User: My target is a mannosyl-glycoprotein endo-beta-N-acetylglucosaminidase from Actinomycetes, or possibly one domain of it. Where does my 83-residue minibinder sit?

Target: MPDAAVPAAQCTLPGSGFTLTGEQITNARIIAQIALDRGLPQRAVVIALATAMQESRLRNIDYGDRDSLGLFQQRPSQGWGTPQQVQDPAYAAGKFYDHLVQVPDWPTRRLTDAAQIVQRSGFPEAYQKHEVMAVELAAALAHGDLACS

Starting binder: QEIYGVSYFEIQAVYESDEATKRENLARLLKENGVKLSDEEIKRGAKALYRDGERVFLGFIRRQLEEARAARTGKSPKAAAAQ

Computed backbone of the complex, before any changes:
């Protein structure tokens, strides 16, 4: 029995039935932990999870539009960090939160408006569809409610 | 917003179309805009379309439109950076 094998875990959100792979859950936990370490409210986690779902499907990918990389598709050429840094989930989440907390009224704005101000994407309304999933995922991470198989 | 005359809504419509028609819609969008695809380019587009998120799909579309226009004019694409 290989000790290094990663089980093909699939976690299901209890309300929506939305499913997530082990990779997605690992990255979501990192995103949530960075907010916790910084004393940020749960709303920060919700916005970050919705943003990363839109940008990469919560995968730490090594390609993207132009020089975009990682969970948040941050661009080294735009001052987000080195290619290695933006592909570090903890660093990338940290940089996202650095910008998010500077957005006026970010805890109460529409999710997509806050995310768009940080991300400056070509799809300004696209983040909003992820809010329901992100609220449920953030709550499940905070309370340990994920149903994994 | 537009990339070489293709609107965000046209691109989003391909991304959000049902699974049975997504590939056909992608092929039509690209063909109408002068993009010729090899089997490998279709495979990359399908990967971006189904697995990697809308942002990555936009990048694939931008790249294809830039390359097609550069091939027609023999010049580096300028306008895509403005999007």

Reply: The site spans helices and loops, including the target's Gln54 to Arg59, Tyr63, Asp65, Arg66, Phe123 and Lys129. The binder meets it mainly with helix 4 and the preceding loop, while helix 1 reaches target Phe123. All structures and binding effects here, however plausible, are computed rather than measured.

User: For the first trial, tell me what D52E does to affinity.

Reply: It lowers predicted affinity. Binder Asp52, in the loop, forms a salt bridge with target Arg59 and hydrogen-bonds to and rests against target Tyr63. Glutamate keeps the charge, but its extra length may fit poorly here. The variant has no reliable pose, and the start remains the working design.

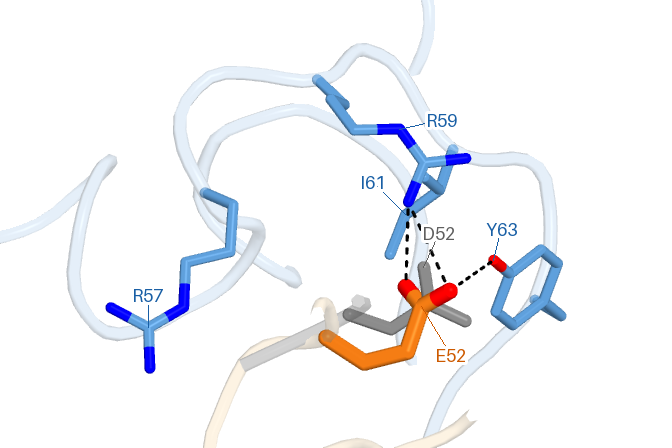
D52E, with the old side chain gray, the new one orange, and target residues including Arg59 and Tyr63 blue. Each close-up shows one of several predicted models, with close polar atoms joined by dashes; some don't hold up in repeat predictions, and the text doesn't count them.

User: What verdict would you give Y8V/D52W/E54Y?

Reply: Unfavourable; predicted binding goes down. Besides Asp52, the binder gives up Tyr8 and Glu54, which both lie against target Phe123. Glu54 also bonds with target Gln54 and Lys129. The new contacts are uncertain, and no single replacement can be blamed.

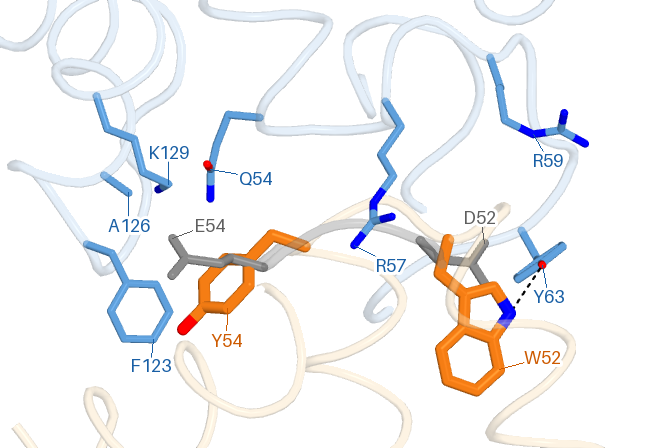
D52W/E54Y near target Arg59, Tyr63, Phe123 and Lys129.

User: Would R55K outcompete the working design?

Reply: No, it is predicted to lose. Binder Arg55, in helix 4, pairs with target Glu55 and touches target Gln73. Lysine yields no dependable pose, suggesting that positive charge alone is not enough.

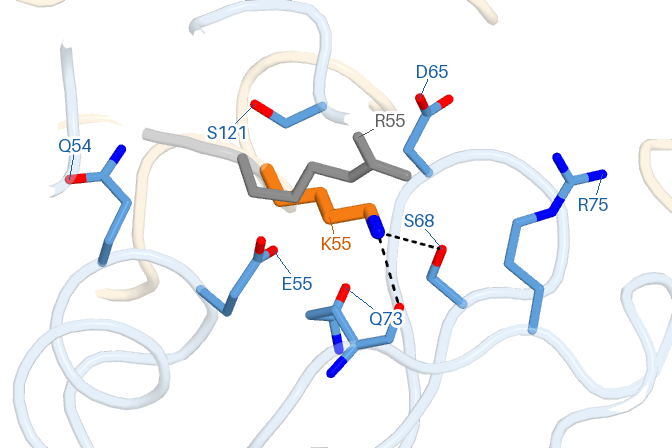
R55K near target Glu55 and Gln73.

User: Would I11L be a stronger or a weaker candidate?

Reply: Stronger, by prediction. In helix 1, binder Ile11 only grazes target Phe123, whereas leucine settles against the ring, perhaps because it branches farther out. Binder Gln12 and Tyr15 also reach that ring as Tyr8 leaves it. I11L is carried forward.

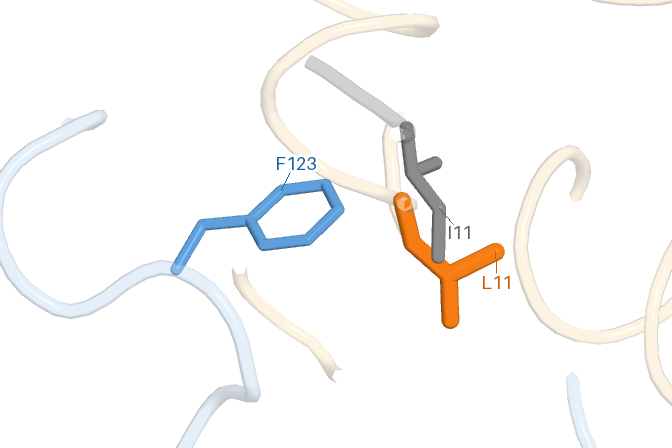
I11L beside target Phe123.

User: What does R51L do to affinity?

Reply: It lowers predicted affinity sharply. Binder Arg51, in the loop, sits near the similarly charged target Arg59, so removing its charge might seem helpful. Yet the leucine variant cannot be placed reliably, and the contacts do not explain the loss.

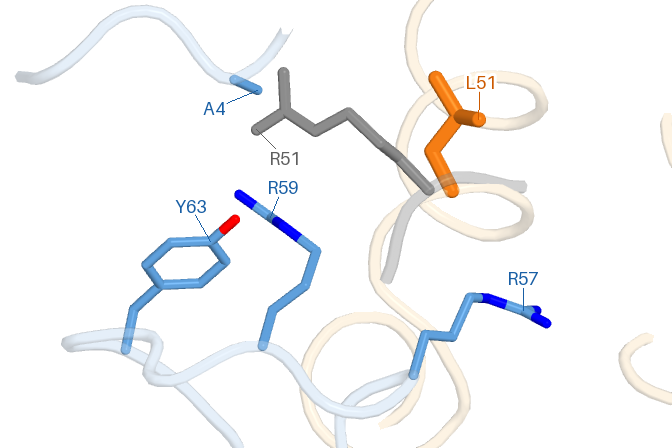
R51L laid onto the earlier pose, near target Arg57 and Arg59.

User: And your verdict on G53S?

Reply: Very favourable; predicted binding rises greatly. Binder Gly53, in the loop, only skims target residues 54 to 57. Serine hydrogen-bonds to the backbone of target Glu55 and nestles against target Ser56, plausibly anchoring the loop. The pose shifts: binder Gln1 and Ile3 take over from Leu11 and Gln12 on target Phe123, and binder Tyr8 hydrogen-bonds to target Lys129. This becomes the working design.

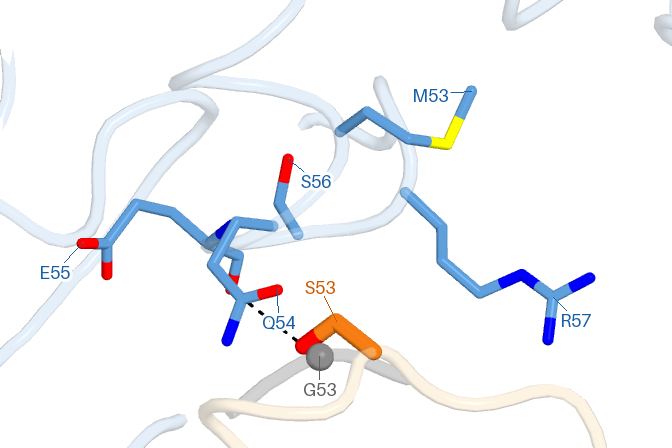
G53S beside target Glu55 and Ser56.

User: Would D52L outcompete it?

Reply: No, it is expected to lose. Leucine still leans on target Tyr63 but forfeits the salt bridge to target Arg59 and the hydrogen bonds to target Tyr63 and Arg57. Nonpolar contact apparently cannot replace those links.

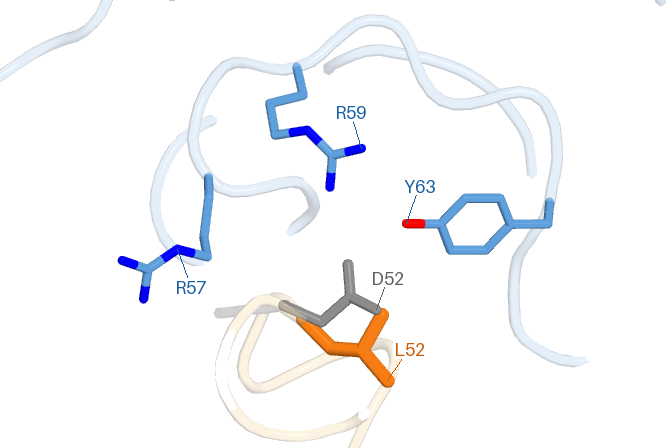
D52L near target Arg57, Arg59 and Tyr63.

User: Is R55Q stronger or weaker?

Reply: Neither; predicted binding is about equal. Glutamine loses the salt bridge to target Glu55 but stays against it, and adds a hydrogen bond to target Gln54 alongside the existing backbone one. The trade may balance out. The working design keeps Arg55.

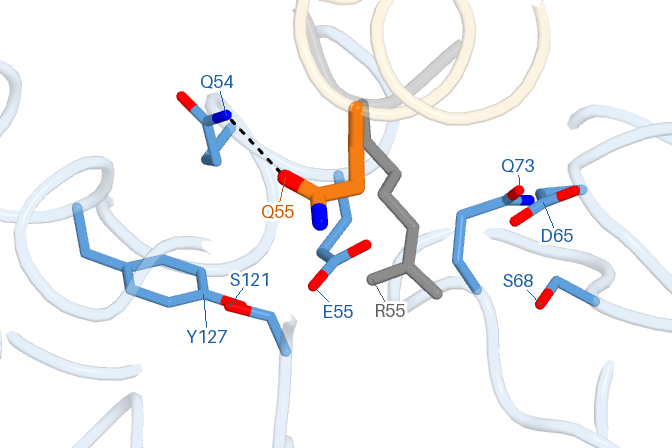
R55Q near target Gln54 and Glu55.

User: Tell me what E54L does to affinity.

Reply: Modelled affinity falls steeply. Binder Glu54, in helix 4, hydrogen-bonds to target Gln54 and pairs with the positive target Lys129. Leucine's side chain can do neither, which may be why no convincing pose emerges.

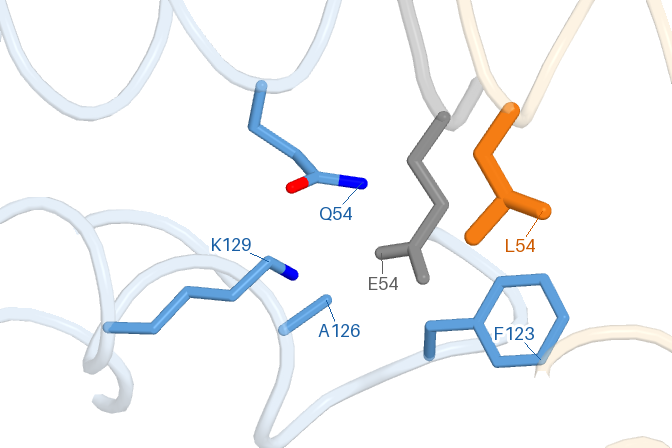
E54L near target Gln54 and Lys129.

User: How would you judge I3D/R51E/S53Y?

Reply: Very unfavourable; predicted binding drops greatly. Binder Ile3 touches target Phe123, binder Arg51 has a backbone hydrogen bond with target Arg57, and binder Ser53 fits against target Ser56. Charge beside a ring, a charge reversal or a bulky tyrosine could each hurt, but they come together and the pose is uncertain.

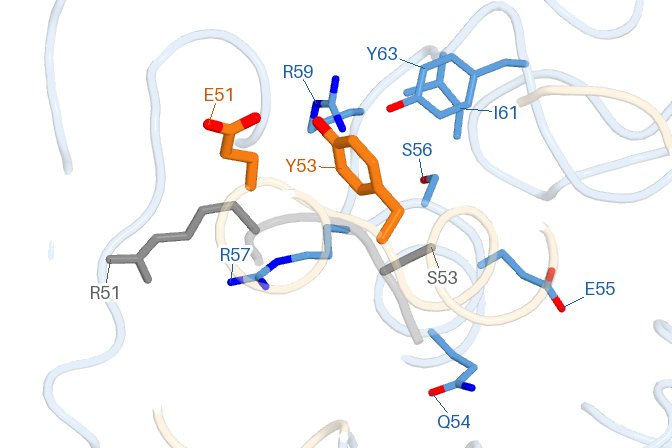
R51E/S53Y laid onto the earlier pose, near target Ser56, Arg57 and Arg59.

User: Would R62Y beat the working design?

Reply: No, it is predicted to lose badly. Binder Arg62, in helix 4, forms a salt bridge with target Asp65, despite the nearby target Arg66. Uncharged tyrosine gives no trustworthy pose, suggesting that the attraction outweighs the repulsion.

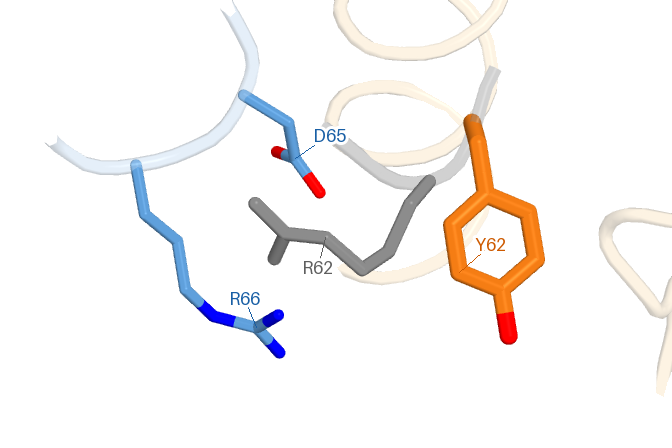
R62Y laid onto the earlier pose, near target Asp65 and Arg66.

User: Would I3L/D52E/R55S be stronger or weaker?

Reply: Stronger, the prediction suggests. Binder Leu3 stays on target Phe123, and binder Leu11 returns there. Binder Glu52 keeps the links to target Arg59 and Tyr63 but loses the backbone bond to target Arg57. Binder Ser55 trades a salt bridge for hydrogen bonds to target Glu55 and the backbone of target Gln54.

D52E hurt alone in the starting design, so context seems to matter. No single replacement can take the credit, and all three are carried forward.

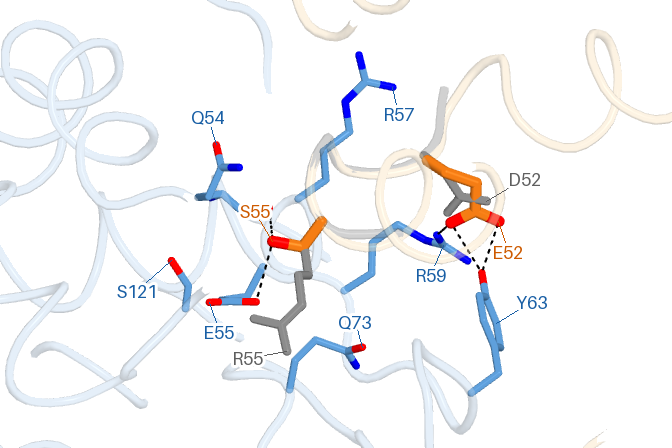
D52E/R55S near target Gln54, Glu55, Arg59 and Tyr63.

User: What does Q1E do to affinity?

Reply: It lowers computed affinity. The binder's terminal Gln1 brushes target residues 122 to 125, while glutamate rests on target Pro124. Repulsion from target Glu125 is conceivable, but the contacts offer no clear cause.

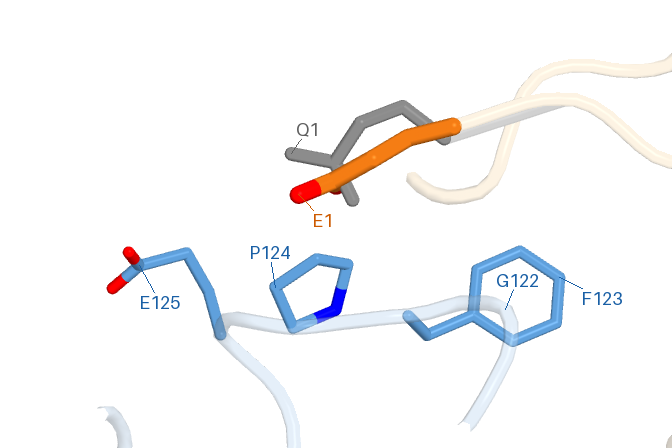
Q1E near target Pro124 and Glu125.

User: What is the verdict on K31R?

Reply: Neutral; predicted binding is essentially flat. Neither side chain at this helix 2 position keeps contact with the target, and the binder retains Lys31.

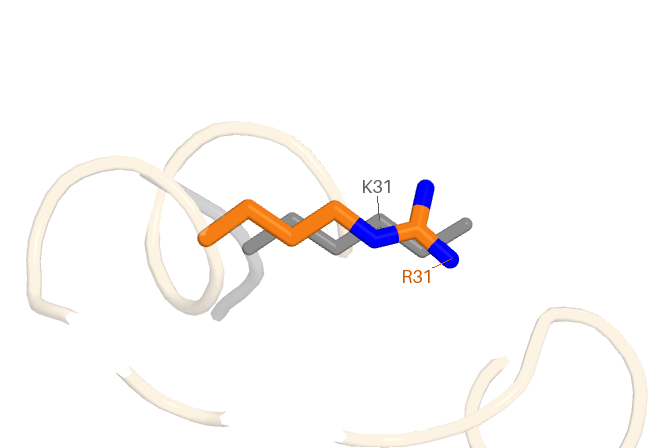
K31R, with no target residue close enough to draw.

User: Would Y50F outcompete the working design?

Reply: Probably not; they are predicted to be evenly matched. Binder Tyr50, in helix 3, hardly meets target Arg57. Phenylalanine makes a backbone hydrogen bond to it, and the tyrosine hydroxyl seems dispensable. The replacement is not kept.

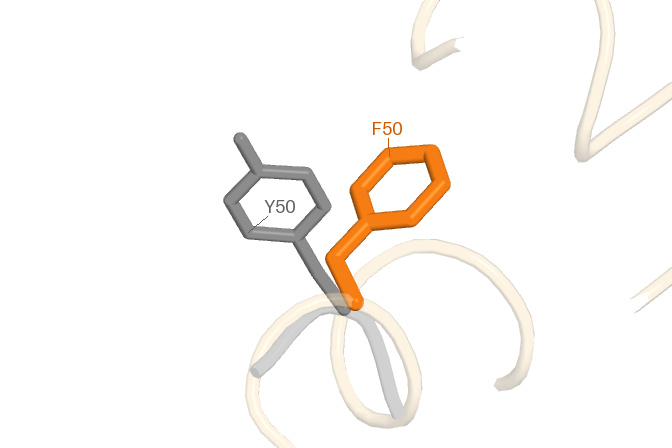
Y50F, with no target residue close enough to draw.

User: Is R62V a stronger or a weaker candidate?

Reply: Weaker, as modelled. Valine touches target Phe123 but loses the salt bridge to target Asp65. Binder Arg63 picks up that pairing, also close to target Arg66, apparently without making up the loss.

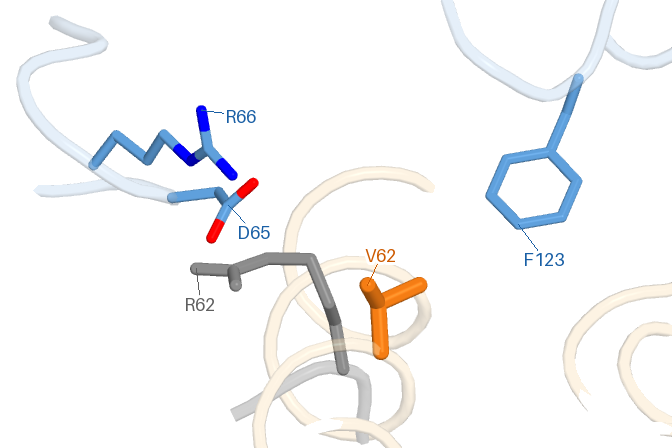
R62V near target Asp65, Arg66 and Phe123.

User: Tell me what Q1E/K36A/T73S does to affinity.

Reply: It leaves predicted affinity about unchanged. Binder positions 36, in a loop, and 73, in helix 4, have no lasting target contact before or after, and Glu1 has none here. The contacts do not explain why Q1E costs something only when alone. The working design stands.

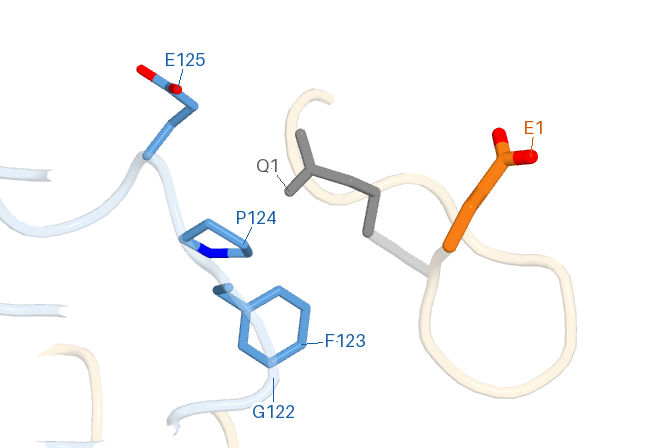
Q1E near target Phe123, Pro124 and Glu125.

User: Which design is best overall?

Reply: The one carrying I3L/I11L/D52E/G53S/R55S. It has a confidently modelled interface and is predicted to bind far better than the start.

Final binder: QELYGVSYFELQAVYESDEATKRENLARLLKENGVKLSDEEIKRGAKALYRESESVFLGFIRRQLEEARAARTGKSPKAAAAQ

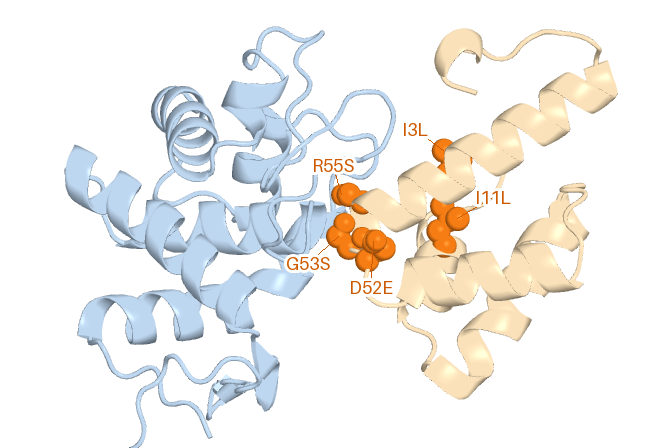
The final complex, with the target pale blue, the binder pale orange and the changed side chains as orange spheres.

User: So what does this target want from a binder?

Reply: The predictions favor a polar core at binder positions 52 to 55. Position 52 suits an acid facing target Arg59 and Tyr63, with the better length seemingly depending on context. Serine at 53 reaches the target backbone, and glutamate at 54 engages target Gln54 and Lys129. Position 55 needs no charge and accepts neutral hydrogen-bonding side chains.

Around that core, they favor binder Leu3, Tyr8, Leu11 and Leu58 enclosing target Phe123, binder Val56 against target Tyr63, and binder Arg62 paired with target Asp65. Binder Arg51 also appears worth keeping, for less clear reasons.

They argue against leucine at binder positions 51, 52 or 54, lysine at 55, and tyrosine or valine at 62. The replacements tried away from the interface show no predicted benefit.